Engineer: A tryptophan on a loop stands out at this site, beside a face of β-strands. The target is single-stranded DNA-binding protein: MLFTGRLTANAEVKAVKGNKQVINFTVAINQKWKNKDGEKKEKTAFVDCAYWRNSGIAEYLVKGAVVEISGWMEAQGYESKKDGIRARLICTCDTIKLFSLVTKTTDPADSKEKKPVTEGADKDDDDLPF

The starting minibinder is: SRRDELQRRYQRLRDRYFSDDTYDRIADADGPEMHRLYAAVFQKLREDPEYDDLMDEMVDAFAD

Predicted structure:
Amino acid sequence: MLFTGRLTANAEVKAVKGNKQVINFTVAINQKWKNKDGEKKEKTAFVDCAYWRNSGIAEYLVKGAVVEISGWMEAQGYESKKDGIRARLICTCDTIKLFSLVTKTTDPADSKEKKPVTEGADKDDDDLPF
Amino acid sequence: SRRDELQRRYQRLRDRYFSDDTYDRIADADGPEMHRLYAAVFQKLREDPEYDDLMDEMVDAFAD
Repeated sequence: MLFTGRLTANAEVKAVKGNKQVINFTVAINQKWKNKDGEKKEKTAFVDCAYWRNSGIAEYLVKGAVVEISGWMEAQGYESKKDGIRARLICTCDTIKLFSLVTKTTDPADSKEKKPVTEGADKDDDDLPF
Repeated sequence: SRRDELQRRYQRLRDRYFSDDTYDRIADADGPEMHRLYAAVFQKLREDPEYDDLMDEMVDAFAD
């Protein structure tokens, strides 16, 4: 399954045994339309994602980041007090692709020698290692 | 902000069900079993009395 959305908060990195990690985050998929009466309608779906690979991508998975994700998606039903049965989505991620950096953290000293592990949305042609 | 507050509430709720031991068990599994164990924890989370109200608030806060 393949989908695109925006992170609702910075991803959480959790260390697990065996020098492994999991990257947890939630993606919001927002859809807007007008109904036949001209009323604006909007739906937001949330996908709870886990990525079980050792990767430096987590530092780029910040609130508002736009991502494309492929993985094993599952719908889970739950009871709502208002509507009976509702569904929530989970995804065990296989691939994560970043489309853009939504926010730049201010880190003027931090980036002097640092290079991203994963090539995301932006690529700097100037290699200025100072 | 309202979205940030709701996300912190959701994280606290998740932490009630996703312990360190739980993550270690899931990480030991491979492929379909990893997904199944991950999904099973979320099923327990969704039965929490707080979950329904929190999801309603989150849907509303993330709609423009």

Analyst: That is the target's Trp52, and the binder's helices lie across it and the strands. All structures and outcomes here are model predictions, with nothing measured.

Engineer: What about R46E? Binder Arg46 hydrogen-bonds to target Gln76 and rests against Tyr78 and the like-charged Arg88.

Analyst: It scores level with the start, which remains the working design. Glutamate forms a salt bridge with Arg88 but loses the Gln76 bond, perhaps an even trade.

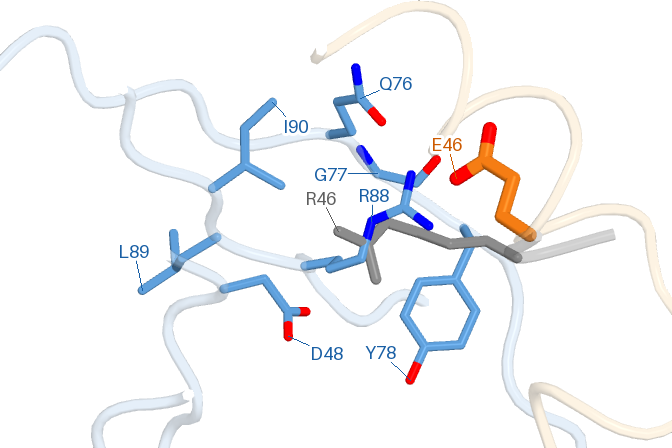
R46E near Gln76, Tyr78 and Arg88, with the old side chain gray, the new one orange and target residues blue. Only one of the repeated predictions is pictured each time, with dashes for its possible hydrogen bonds; a bond that most other predictions lack is treated as absent in the text.

Engineer: And M34Y, where the methionine leans on target Trp52?

Analyst: That mutant scores far below. Tyrosine still touches Trp52, but binder Arg14 loses its salt bridge to target Asp48. The rigid ring may shift the binder.

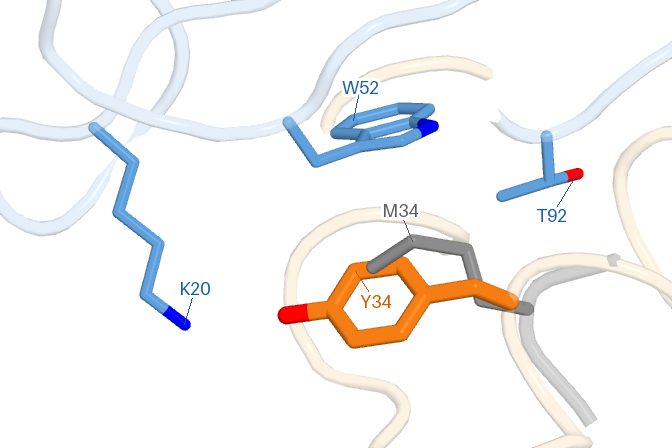
M34Y with target Trp52 and Thr92.

Engineer: D24E with D28E? Asp24 bonds to the backbone of target Lys17, while Asp28 has no lasting partner.

Analyst: The two designs score about alike. Glu24 keeps that bond and reaches target Val16, and Glu28 stays free, so the chemistry hardly differs.

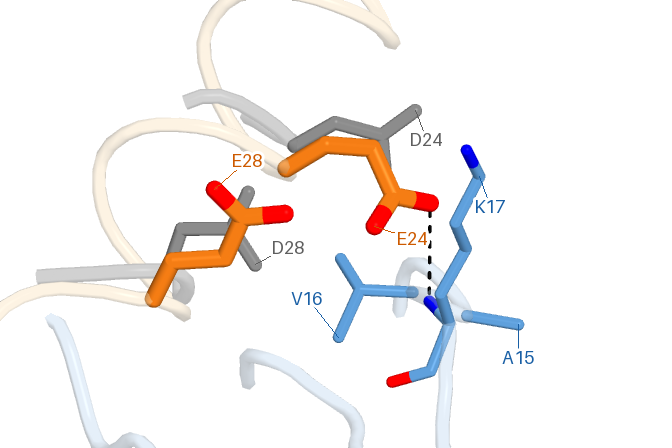
D24E and D28E near target Val16 and Lys17.

Engineer: A27F? The alanine nestles against target Val16 and Trp52, its backbone bonded to Lys20.

Analyst: It falls below the working design. Phenylalanine adds contact with target Gln21 but loses the backbone bond, suggesting the space suits something small.

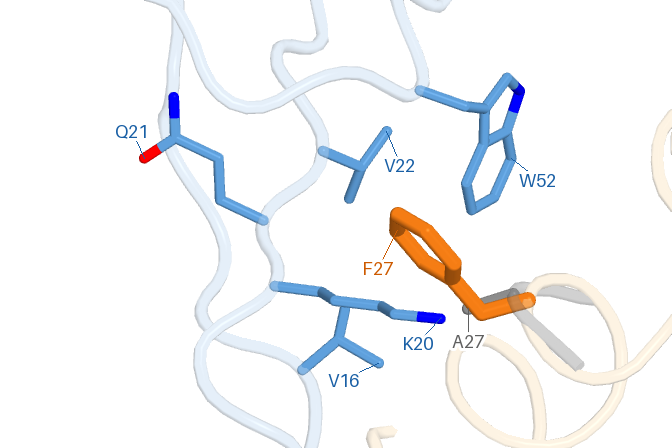
A27F among target Val16, Lys20, Gln21 and Trp52.

Engineer: How about Q11F, M34F, V59W and D64H? The old residues respectively bond to target Glu12, touch Trp52, graze Phe46 and sit near Glu42.

Analyst: Together they score far below, and the model cannot place the binder reliably. A ring at 34 is again suspect, but any of the four could be responsible.

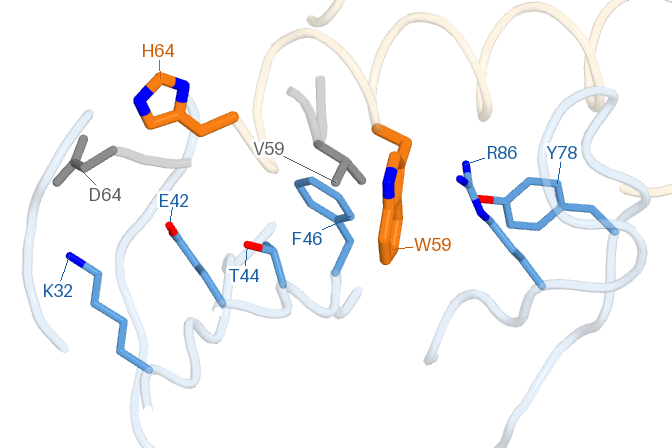
V59W and D64H near target Glu42 and Phe46.

Engineer: H35R with Y51K? His35 hydrogen-bonds to target Trp72, Glu74 and Thr92, and Tyr51 meets Tyr78 and bonds to Arg88.

Analyst: This pair lands far below, with no trustworthy binding arrangement. Long, charged chains probably substitute poorly for these rings, though their effects cannot be separated.

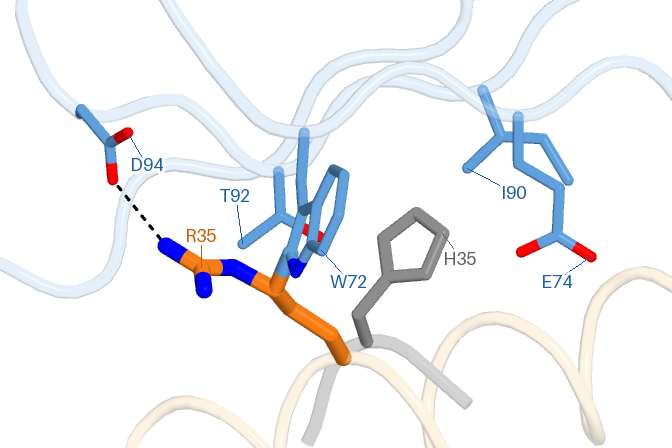
H35R with target Trp72, Glu74 and Thr92.

Engineer: Y38L with M58L? Tyr38 bonds to target Asp48's backbone and covers Ala50 and Ile90, while Met58 brushes Phe46.

Analyst: The score is essentially unmoved. Leu38 keeps only Ala50 and Leu58 still brushes Phe46, so the tyrosine's bond seems dispensable here.

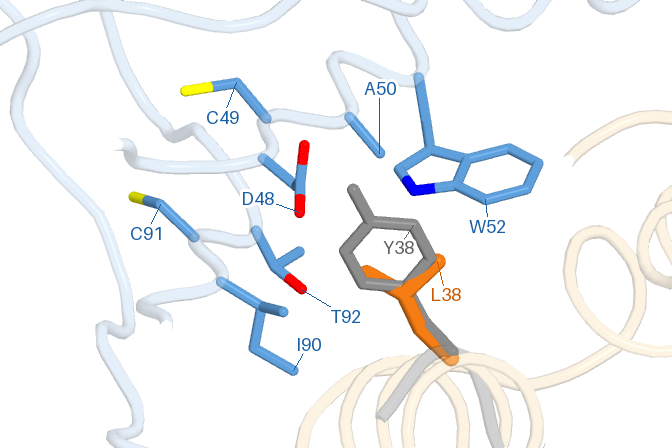
Y38L near target Asp48, Ala50 and Ile90.

Engineer: Take D28Q, D52Y, D53Q and F62I. Asp28 is free, Asp52 bonds to target Ser80 and Lys81, Asp53 pairs with Lys81, and Phe62 touches Thr8, Thr44 and Phe46.

Analyst: They score below. Gln28 skims target Lys17 and Lys20, Tyr52 meets Tyr78, Gln53 has no partner and Ile62 keeps only Phe46. Losing the polar links to the Lys81 loop may contribute.

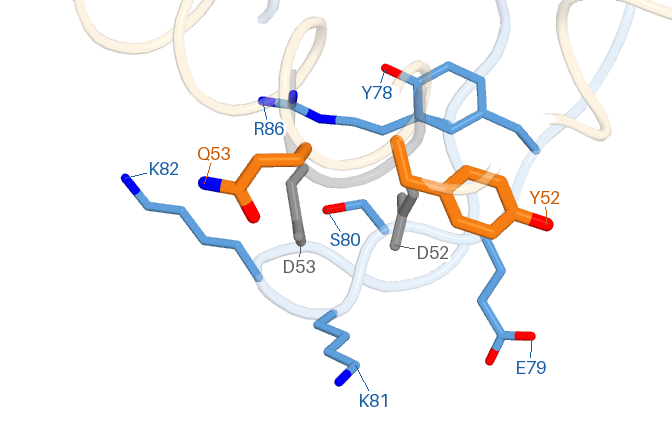
D52Y and D53Q near target Tyr78, Ser80 and Lys81.

Engineer: P32E, where proline rests on target Trp72?

Analyst: It ties with the working design. Glutamate rests there too, so proline's ring appears unnecessary.

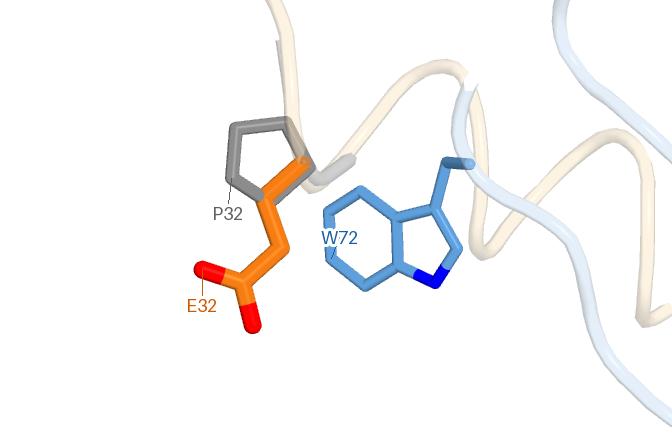
P32E beside target Trp72.

Engineer: What of S1W, R46Y, Y51W and D52H? Ser1 grazes target Lys63, and the others lie around Gln76, Tyr78, Ser80 and Arg88.

Analyst: The set comes in below. Trp1 finds no partner, Tyr46 bonds to target Asp48, Trp51 loses the Arg88 bond, and His52 trades Ser80 for Tyr78 and Glu79. Binder Arg14 loses Asp48, possibly displaced by the added bulk.

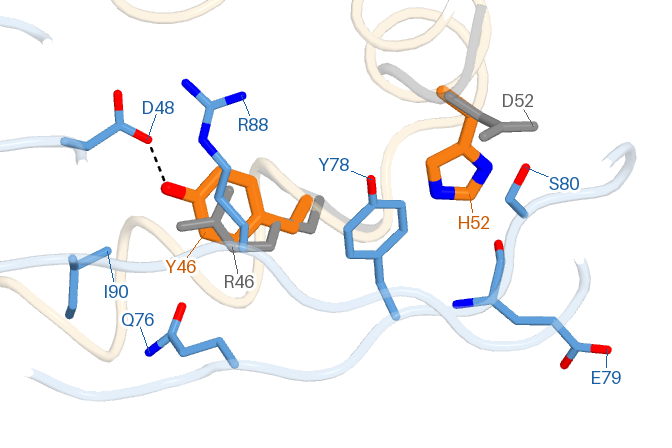
R46Y and D52H near target Asp48, Tyr78 and Ser80.

Engineer: And P32M, at that same Trp72 contact?

Analyst: It scores no differently. Methionine also touches the ring, so this position looks tolerant.

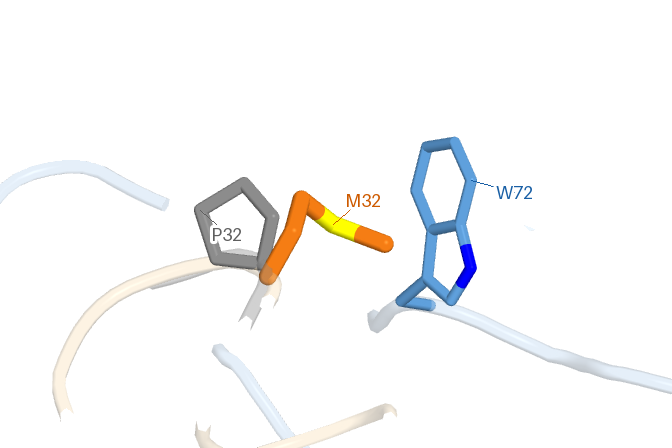
P32M beside target Trp72.

Engineer: R46S with A63K? Arg46 still faces target Gln76, Tyr78 and Arg88, and Ala63 skims Glu42 and Thr44.

Analyst: This scores above and becomes the working design. Ser46 touches Tyr78, Lys63 still only skims, and binder Gln43 gains bonds to target Gln76 and Gly77. Since R46E was level, a smaller residue may matter beyond removing repulsion, though neither change is isolated.

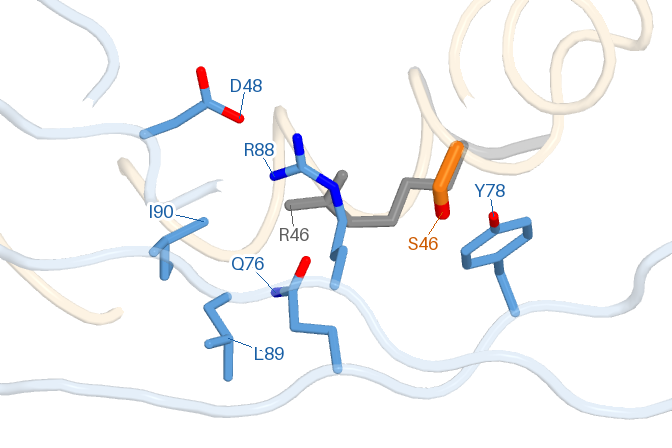
R46S near target Gln76, Tyr78 and Arg88.

Engineer: F42S? That phenylalanine lies against target Asp48, Arg88 and Ile90.

Analyst: The mutant scores above, so it is carried forward. Serine keeps Ile90 and hydrogen-bonds to Gln76 and Arg88. This largely polar patch apparently prefers a small hydroxyl to a greasy ring.

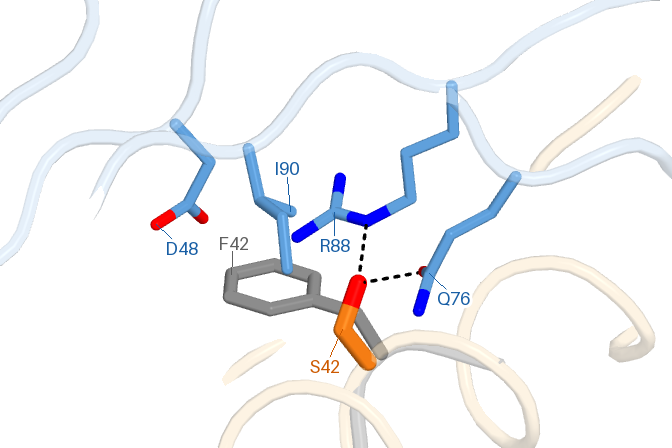
F42S among target Asp48, Gln76, Arg88 and Ile90.

Engineer: R3Y, I26S, M34Y and D64N? Arg3 is free, Ile26 and Met34 flank target Trp52, and Asp64's backbone bonds to Glu42.

Analyst: They drop far below. Tyr3 reaches target Thr8 and Lys63, and Tyr34 touches Ala50, Trp52 and Thr92, but Ser26 nearly leaves Trp52 and Asn64 detaches. M34Y scored far below alone, making it a likely contributor.

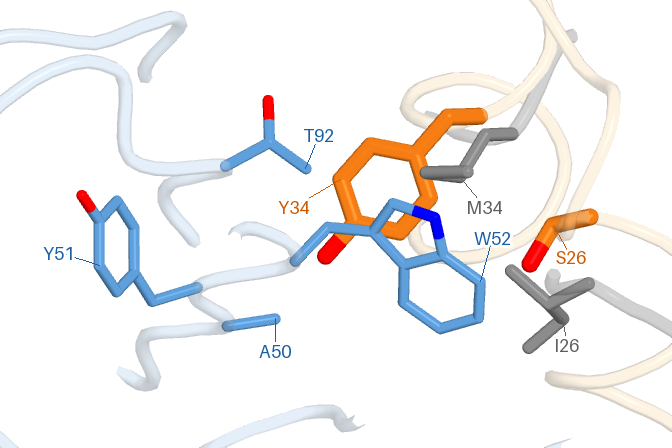
M34Y and I26S around target Trp52.

Engineer: Q11R, D24Q, I26M and Q43A? The old residues meet target Glu12, Lys17, Trp52, and Gln76 with Gly77, respectively.

Analyst: Scoring above, this becomes the working design. Arg11 forms a salt bridge with Glu12 and bonds to target Asn10's backbone. Gln24 and Met26 preserve their contacts, and Ala43 keeps the backbone bond to Gln76. The charge pair plausibly helps, but no mutant isolates it.

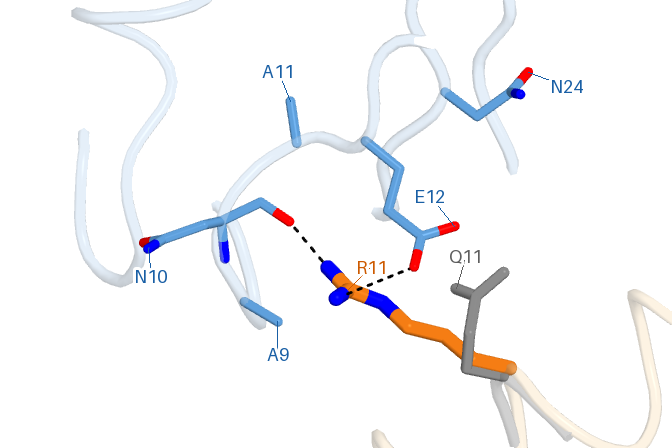
Q11R near target Asn10 and Glu12.

Engineer: Y10N with K63R? Tyr10 now bonds to target Asp48 and Arg88, and Lys63 touches Glu42.

Analyst: The pair scores below. Arg63 keeps its contact, but Asn10 bonds to target Thr26 instead, and binder Arg14 loses Asp48. Asparagine is probably too short to support that network.

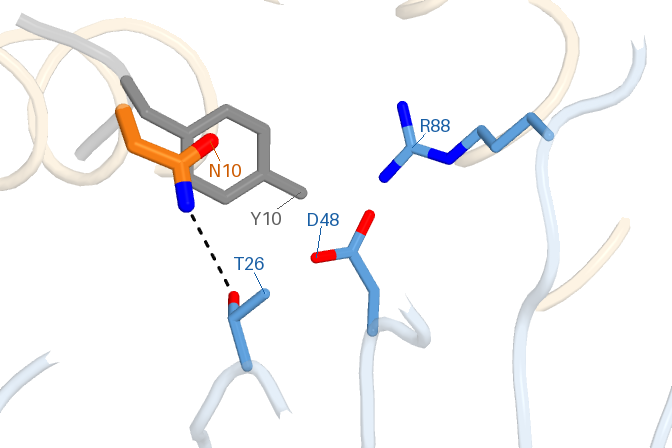
Y10N with target Thr26, Asp48 and Arg88.

Engineer: Q7N, Y38E, D60E and K63S? Gln7 meets target Thr8 and Ala9, Tyr38 meets Asp48, Ala50 and Ile90, Asp60 is free, and Lys63 touches Glu42.

Analyst: This one ends up below. Asn7 keeps its partners, Glu60 stays free and Ser63 adds a bond to target Thr44. Glu38 bonds to Thr92 but abandons Asp48 and Ala50. An acid may suit that spot less than the leucine tolerated earlier, though the cause is uncertain.

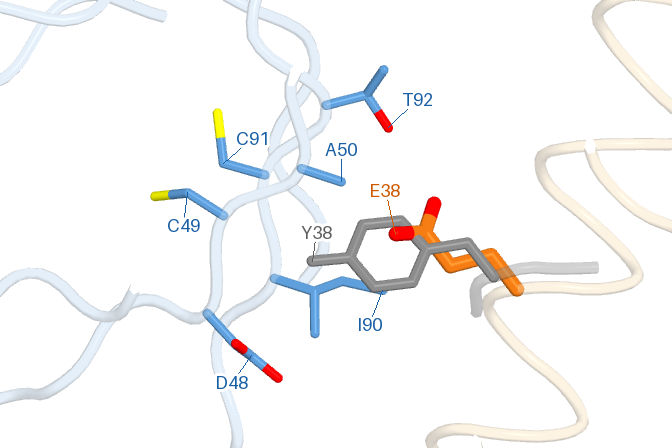
Y38E near target Asp48, Ile90 and Thr92.

Engineer: L45A, where leucine only grazes target Arg88?

Analyst: It scores on a par, so leucine stays. Alanine loses that contact, which presumably contributed little.

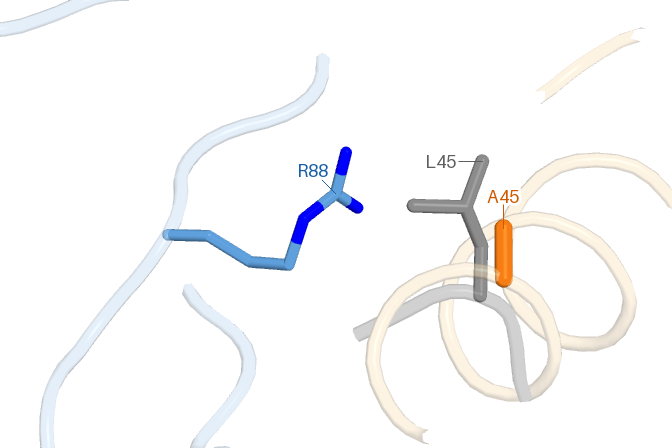
L45A near target Arg88.

Engineer: Which design is best overall?

Analyst: The one with Q11R, D24Q, I26M, F42S, Q43A, R46S and A63K. It scores far above the start, with a confidently predicted interface: SRRDELQRRYRRLRDRYFSDDTYQRMADADGPEMHRLYAAVSAKLSEDPEYDDLMDEMVDAFKD

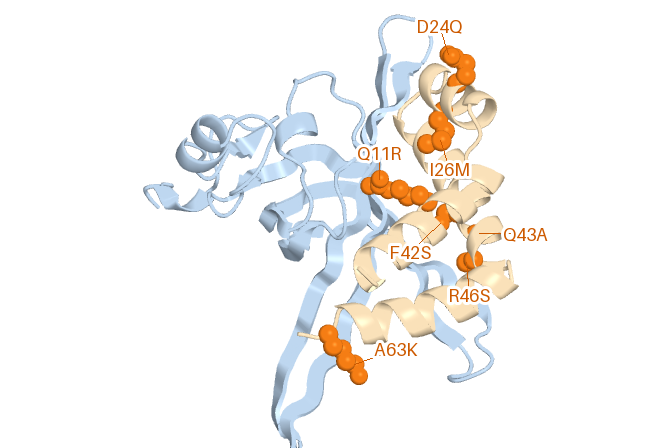
The final complex, with the target pale blue, the binder pale orange and side chains that differ from the start as orange spheres.

Engineer: So what does this target want?

Analyst: Around target Trp52, the predictions favor flexible nonpolar chains at binder positions 26 and 34, with a small residue at 27. Near target Gln76 and Arg88, they favor serine at 42 and, less certainly, 46. Binder Tyr10 and Arg14 engage target Asp48, and Arg11 complements Glu12. His35, Tyr51, Asp52 and an uncharged, hydrophobic residue at 38 look worth keeping, though that evidence comes from combined changes. Position 32 is forgiving. The predictions disfavor rings at 27 and 34, and changes that cost Arg14 its salt bridge to Asp48, even when they add contacts elsewhere.